# Side-chain replacements in a minibinder against a cyanobacterial ASCH domain

The site on this ASCH domain-containing protein from Cyanobacteriota poses a problem of mixed chemistry. Aromatic rings lie among many glutamates and a few arginines, so a binder must cover greasy surfaces without stranding the charges beside them. All structures and effects described here came from computational prediction, and none was confirmed by experiment.

Target sequence: MLEKGTFSGRRFDPSKAGGKILKLSYQKVKITQKGTDIVEFHVRRFNPVGEAELKMVERLRKIAGGELLAEPVDFRFYTHELREYIRYKKMGYSTGQPDNRDDAYELWNNAHTATLEDYGLKEGFGVLFHPSVEEFE

Starting binder, 94 residues: GLGGLVERKTKIGKSTLFVFLDKDGNAVIRVVLKDGTVKEAKARVDSLSEVEAGLKKAAREALDQLDDRILIAELSVALKKAIEEIVEEVRRLQ

The binder presented two helices and their connecting loop. Residues from both helices surrounded F136 in the target's C-terminal tail, the loop met target R10 and Y105, and the start of helix 2 lay against target F46, P48 and W108. Each variant was made from, and compared with, the working design, meaning the best design up to that point. Replacements were carried forward only where stated.

## The helices facing the target's tail

Replacing D with R at position 64 and S with V at position 76 produced a large predicted gain. In helix 1, D64 had only grazed target E135, whereas R64 formed a salt bridge with E134. In helix 2, S76 had scarcely reached target E135 and F136, whereas V76 packed against both and against E51. Binder K14, R60 and D67 also gained contacts. Reversing a charge beside an acidic tail and adding nonpolar surface beside a ring were both plausible contributions, but they could not be separated. This variant became the working design.

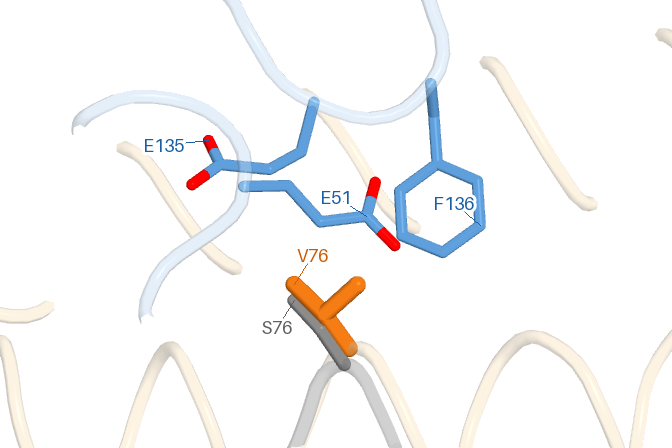
S to V at position 76 near target E51, E135 and F136, with the old side chain gray, the new one orange and target residues blue. Here and below, any dashes link polar atoms that lie close in one sampled model; only those that persist from model to model count as bonds in the text.

With R to M at position 64, the modelled interaction got weaker. Uncharged methionine gave up the salt bridge to target E134 and only brushed F125, while binder R60 stopped packing on E134. A hydrophobic side chain seemed a poor substitute at this acidic edge.

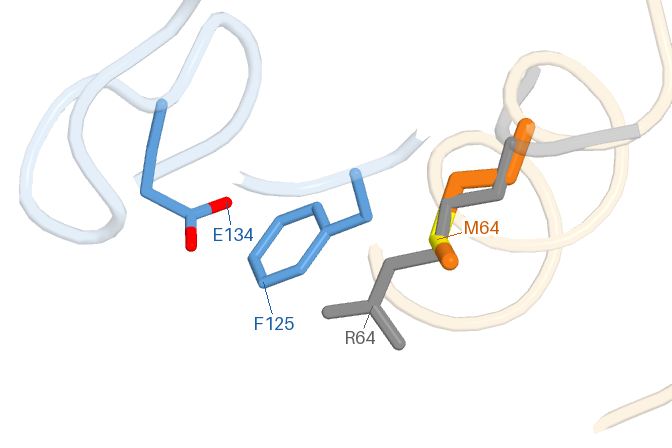
R to M at position 64, with target F125 and E134.

K to L at position 56, in helix 1, was predicted to diminish binding. Both side chains packed on target F136, so the direct contact explained little. Binder R60, however, lost its hydrogen bond to the F136 backbone and binder I83 lost contact with that residue, suggesting a less favorable seating of the tail.

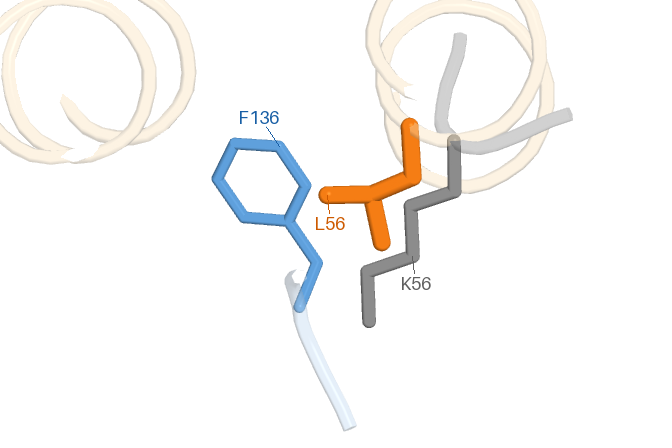
K to L at position 56, with target F136.

## The connecting loop and its flanking helices

A variant combining D to Y at position 67 with L to W at position 71 was less likely to bind, by the model. In the loop, D67 had held target R10 through a salt bridge and a backbone hydrogen bond. Y67 instead hydrogen-bonded to target E53 and packed on W108, H112, E123 and F129. In helix 2, W71 packed on target R101, which leucine had hardly reached, but binder E74 and V77 came away from target P48. The new aromatic contacts apparently did not repay what was surrendered.

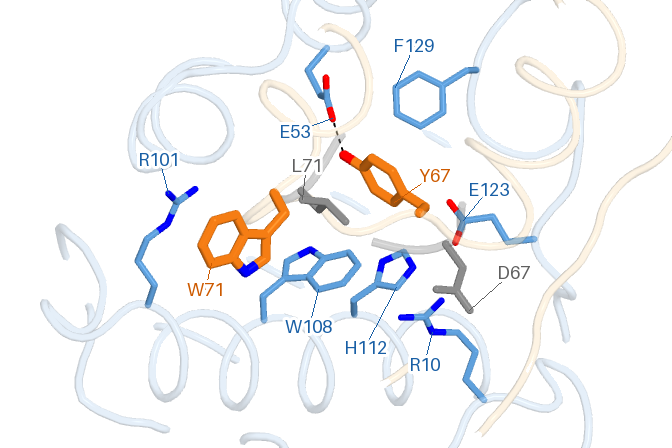
D to Y at position 67 and L to W at position 71, with target R10, E53, R101, W108, H112, E123 and F129.

A large predicted loss followed L to W at position 63 together with K to F at position 80. L63 in helix 1 and K80 in helix 2 had both packed on target F136, and K80 had also paired with target E51. The variant could not be placed reliably on the target, leaving its contacts unknown. Crowding around F136 and removal of the positive charge were both possible causes.

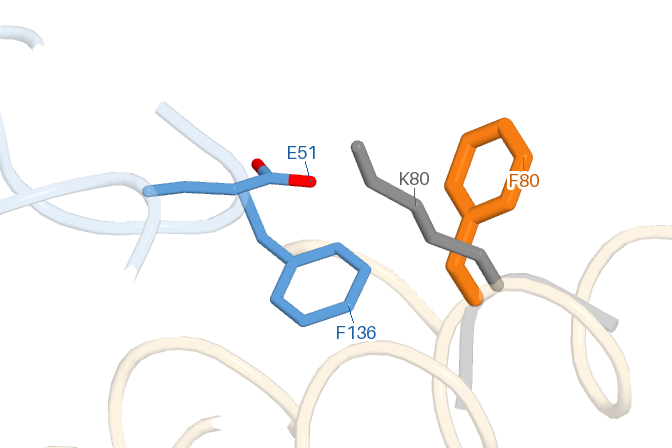
K to F at position 80, laid onto the earlier design's pose, with target E51 and F136.

The pair R to M at position 69 and E to L at position 74, both in helix 2, was predicted to bind far worse. R69 had formed salt bridges with target E53 and E135 while lying against W108 and F129. E74 had paired with target R101 and packed on P48. No trustworthy binding arrangement emerged. The nonpolar substitutes could offer packing but no charge pairing, which may explain the result, although neither could be blamed alone.

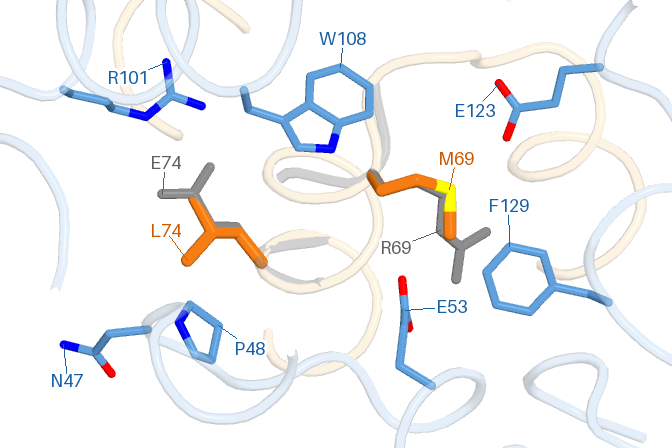
R to M at position 69 and E to L at position 74, laid onto the earlier design's pose, with target residues including P48, E53, R101 and W108.

A to Y at position 73, in helix 2, gave a predicted loss. Alanine had rested on target P48. Tyrosine kept that contact, reached F46, G50 and E53, and hydrogen-bonded to E53, while binder D67 stopped packing on target R10. The added contacts did not explain the outcome; a small residue may simply have let the helix sit more comfortably.

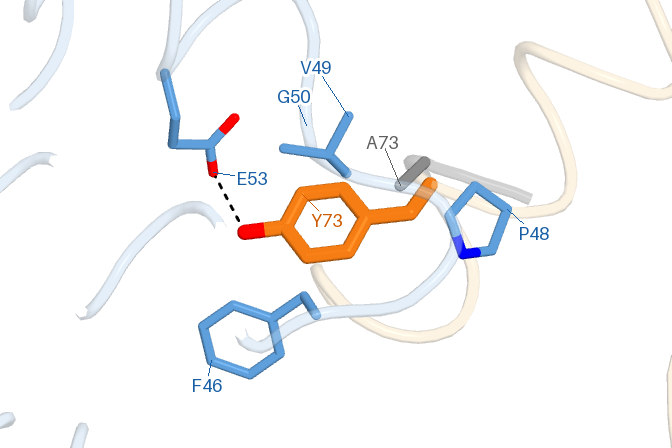
A to Y at position 73, with target F46, P48, V49, G50 and E53.

Further along helix 2, L to F at position 79 with I to K at position 83 weakened the modelled interaction. F79 packed on target F136 as leucine had, but K83 found no stable partner, whereas isoleucine had also touched F136. Binder K14, D67 and V76 lost contacts too. The larger ring brought no new partner, and the pair may have disturbed the nonpolar lining around F136.

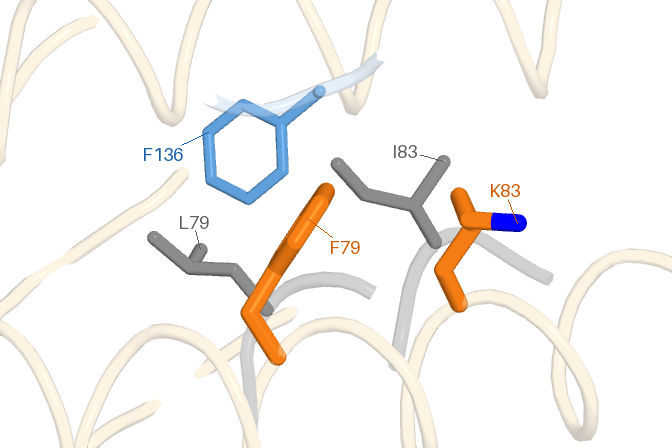
L to F at position 79 and I to K at position 83, with target F136.

## The aspartates of the loop

D to E at position 67 was predicted to bind worse. Glutamate preserved the salt bridge with target R10 and packed on E123, but the backbone hydrogen bond to R10 disappeared, as did the pairing of binder K14 with target D102. Charge alone thus seemed insufficient, and the shorter aspartate probably suited the geometry at R10.

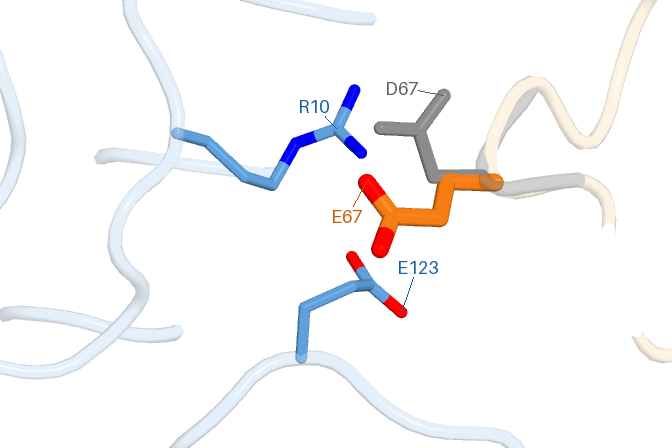
D to E at position 67, with target R10 and E123.

Next door, D to Y at position 68 made the design much less likely to bind, by the model. Aspartate had packed on target Y105, and the tyrosine variant yielded no dependable structure of the complex from which to read new contacts.

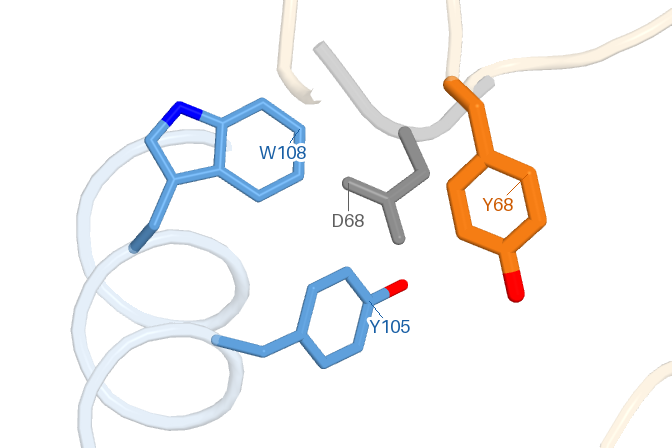
D to Y at position 68, with target Y105 and W108.

D to V at position 68 caused a large predicted loss. Valine packed on target W108 instead of Y105. Binder K34 and D35 picked up target Y105 and R10, while binder D67 lost its backbone hydrogen bond to R10 and binder R60 lost its hold on the tail. Taken with the tyrosine result, this suggested that D68 helped shape the loop, since aspartate often stabilizes turns and helix starts.

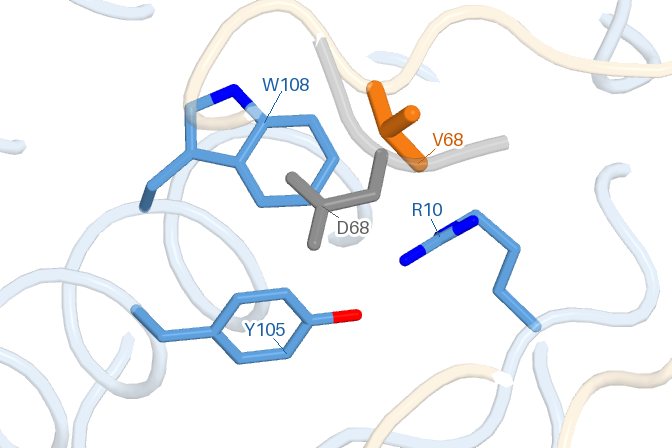
D to V at position 68, with target R10, Y105 and W108.

## The helix ends beside the loop

R to Q at position 64 combined with I to L at position 70 left predicted binding about the same. Q64 lost the salt bridge to target E134 and made no lasting contact. L70, early in helix 2, kept isoleucine's packing on target F46 and W108 and exchanged Y105 for A104. Unless opposing effects cancelled, the salt bridge was dispensable, so its absence alone probably did not explain the earlier methionine result at position 64.

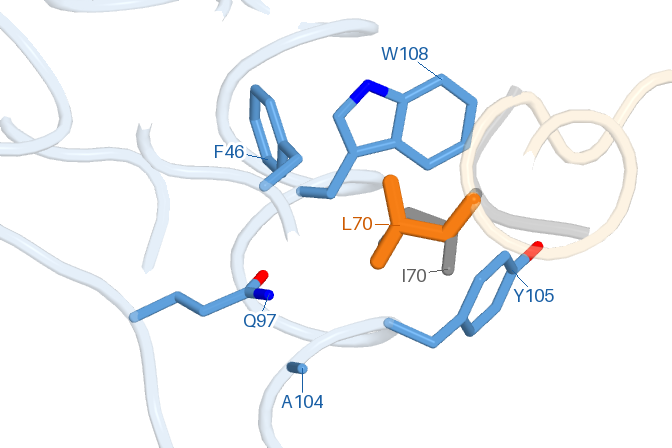
I to L at position 70, with target F46, Q97, A104, Y105 and W108.

L to R at position 63 was predicted to boost binding. Leucine had packed on target F136, whereas arginine packed on F125 and E135 and formed a salt bridge with E135. Its long aliphatic stem and charged tip plausibly suited this meeting of ring and carboxylate. The neighbors rearranged as well: binder R60 took over the E134 salt bridge from R64, binder K80 hydrogen-bonded to the E135 backbone, and binder D67 packed on target E123, although binder I83 left F136. This variant became the working design.

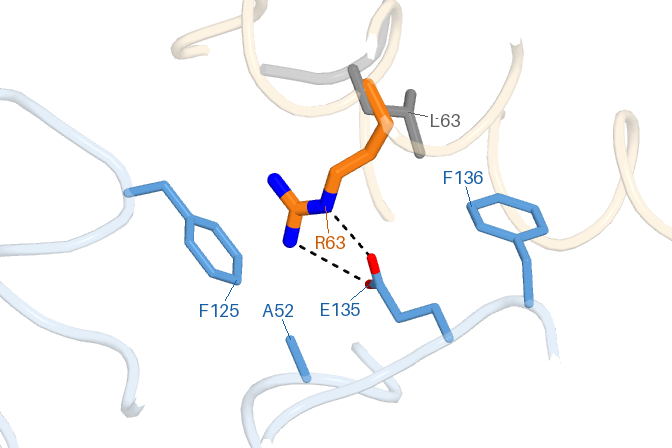
L to R at position 63, with target A52, F125, E135 and F136.

## The charged network and adjoining aromatic patch

The modelled interaction got much weaker with D to N at position 67 and K to L at position 80. N67 lost the bonds to target R10 and only skimmed a patch including H112, E123 and F129. L80 still packed on target F136, but lacked lysine's salt bridge to E51 and hydrogen bond to the E135 backbone. Charge pairing was removed at separate sites, and either removal may have mattered.

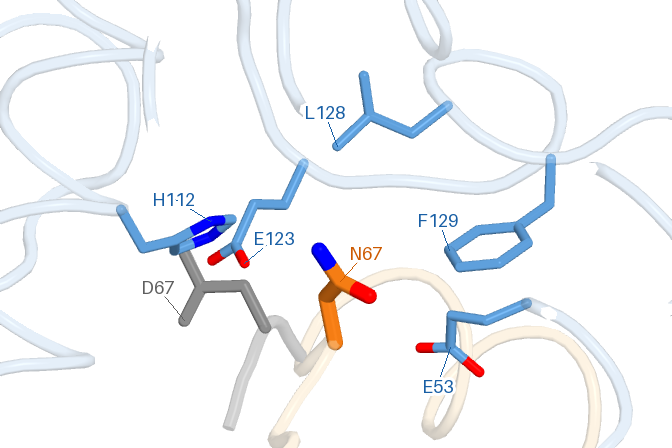
D to N at position 67, with the old binder laid onto the new pose beside target E53, H112, E123, L128 and F129.

K to H at position 14, in another loop, together with I to M at position 70, made no clear difference to predicted binding. H14 hydrogen-bonded to target D102, which lysine by then scarcely reached. M70 retained packing on target A104 and Y105 but not F46. As with leucine, position 70 appeared to tolerate another medium-sized hydrophobic residue.

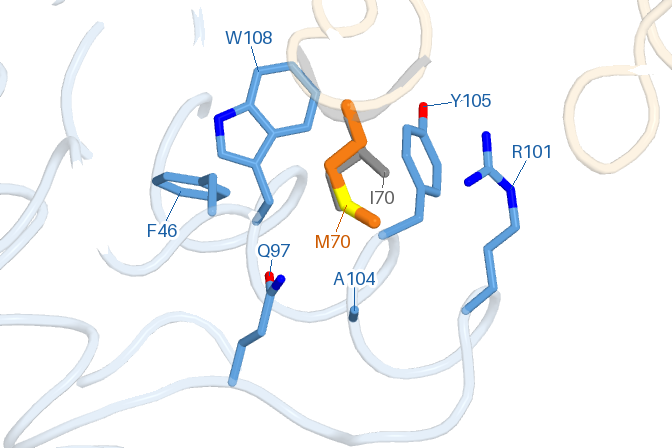
I to M at position 70, with target residues including F46, A104, Y105 and W108.

D to P at position 67 was predicted to diminish binding sharply. Proline made only glancing contact with target R10 and E123, in place of aspartate's hydrogen bond, salt bridge and packing. Binder R60 also lost target E134, and binder R63 and R64 left F125. Lacking both charge and a backbone NH, and restricting the loop's shape, proline probably unsettled helix 1 as well.

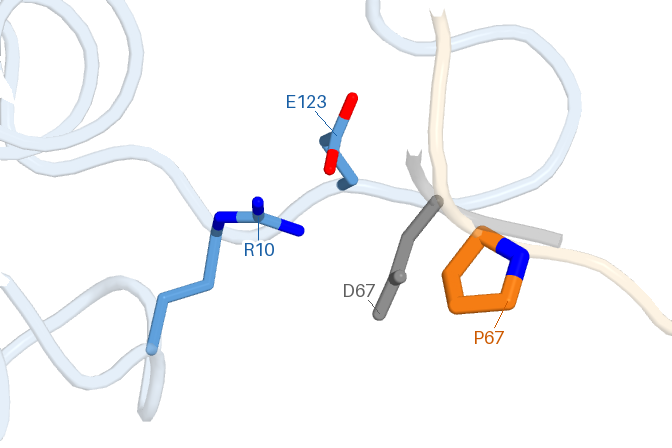
D to P at position 67, with target R10 and E123.

Combining R to L at position 64 with V back to S at position 76 gave a large predicted loss. R64 had been packing on target F125 and hydrogen-bonding to the V133 backbone, whereas L64 only packed on E134. S76 gave up valine's packing on target E135 and F136, and binder R60, R63 and D67 lost contacts. The result was consistent with a useful role for V76, but again did not isolate it.

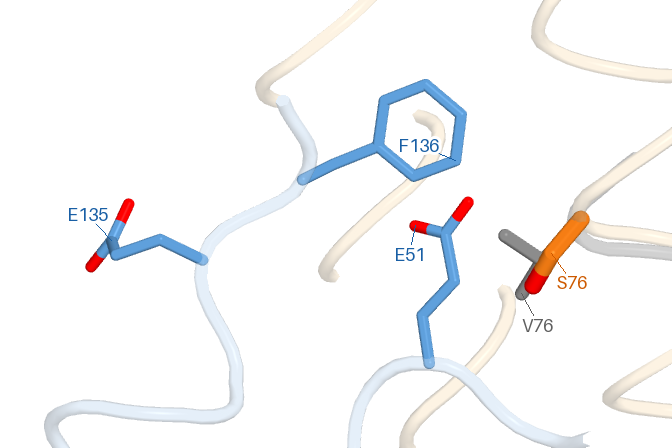
V to S at position 76, with target E51, E135 and F136.

With R to N at position 69, the design was predicted to bind worse. Arginine had packed on target F46 and W108 while forming salt bridges with E53, E81 and E84. Asparagine kept W108 and hydrogen-bonded to E53, but was presumably too short, and lacked the charge, to serve the whole acidic cluster. Binder R63 and R64 also lost contact with target F125.

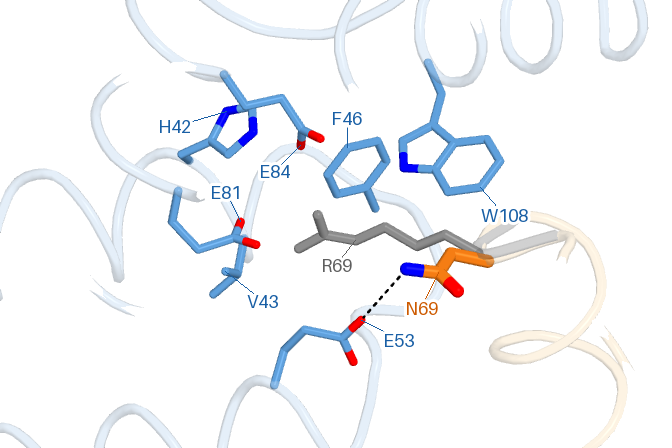
R to N at position 69, with target residues including F46, E53, E81, E84 and W108.

## The complete interface

The best design carried L to R at position 63, D to R at position 64 and S to V at position 76. Its interface was confidently modelled, and it was predicted to bind far better than the starting binder.

Final sequence: GLGGLVERKTKIGKSTLFVFLDKDGNAVIRVVLKDGTVKEAKARVDSLSEVEAGLKKAAREARRQLDDRILIAELVVALKKAIEEIVEEVRRLQ

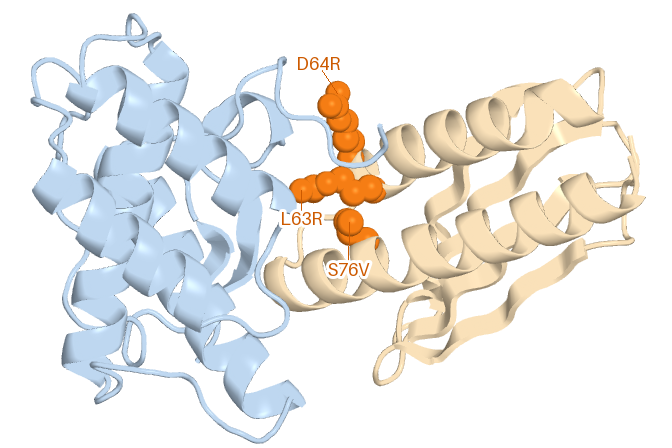
The whole final complex, with the target pale blue, the binder pale orange and side chains that differ from the start shown as orange spheres.

The predictions favored long, positively charged side chains that could lie against rings while reaching glutamates. Binder R63 served target F125 and E135 in this way, and binder R69 joined target F46 and W108 to E53, E81 and E84. Binder R60, R64 and K80 added polar contacts along the tail and at E51, although glutamine appeared tolerable at position 64.

Around target F136, the favored lining was binder K56, A59, V76, L79 and K80. The loop preferred aspartate at both position 67, facing target R10, and position 68, beside target Y105. In helix 2, the predictions supported a medium-sized hydrophobic residue at position 70 and a small one at 73, with E74 retained opposite target R101.

They disfavored altering the loop aspartates and trading charged interface residues for hydrophobic ones. Every variant that introduced F, Y or W was also predicted to bind worse, even when it added contacts, though several of these carried a second replacement.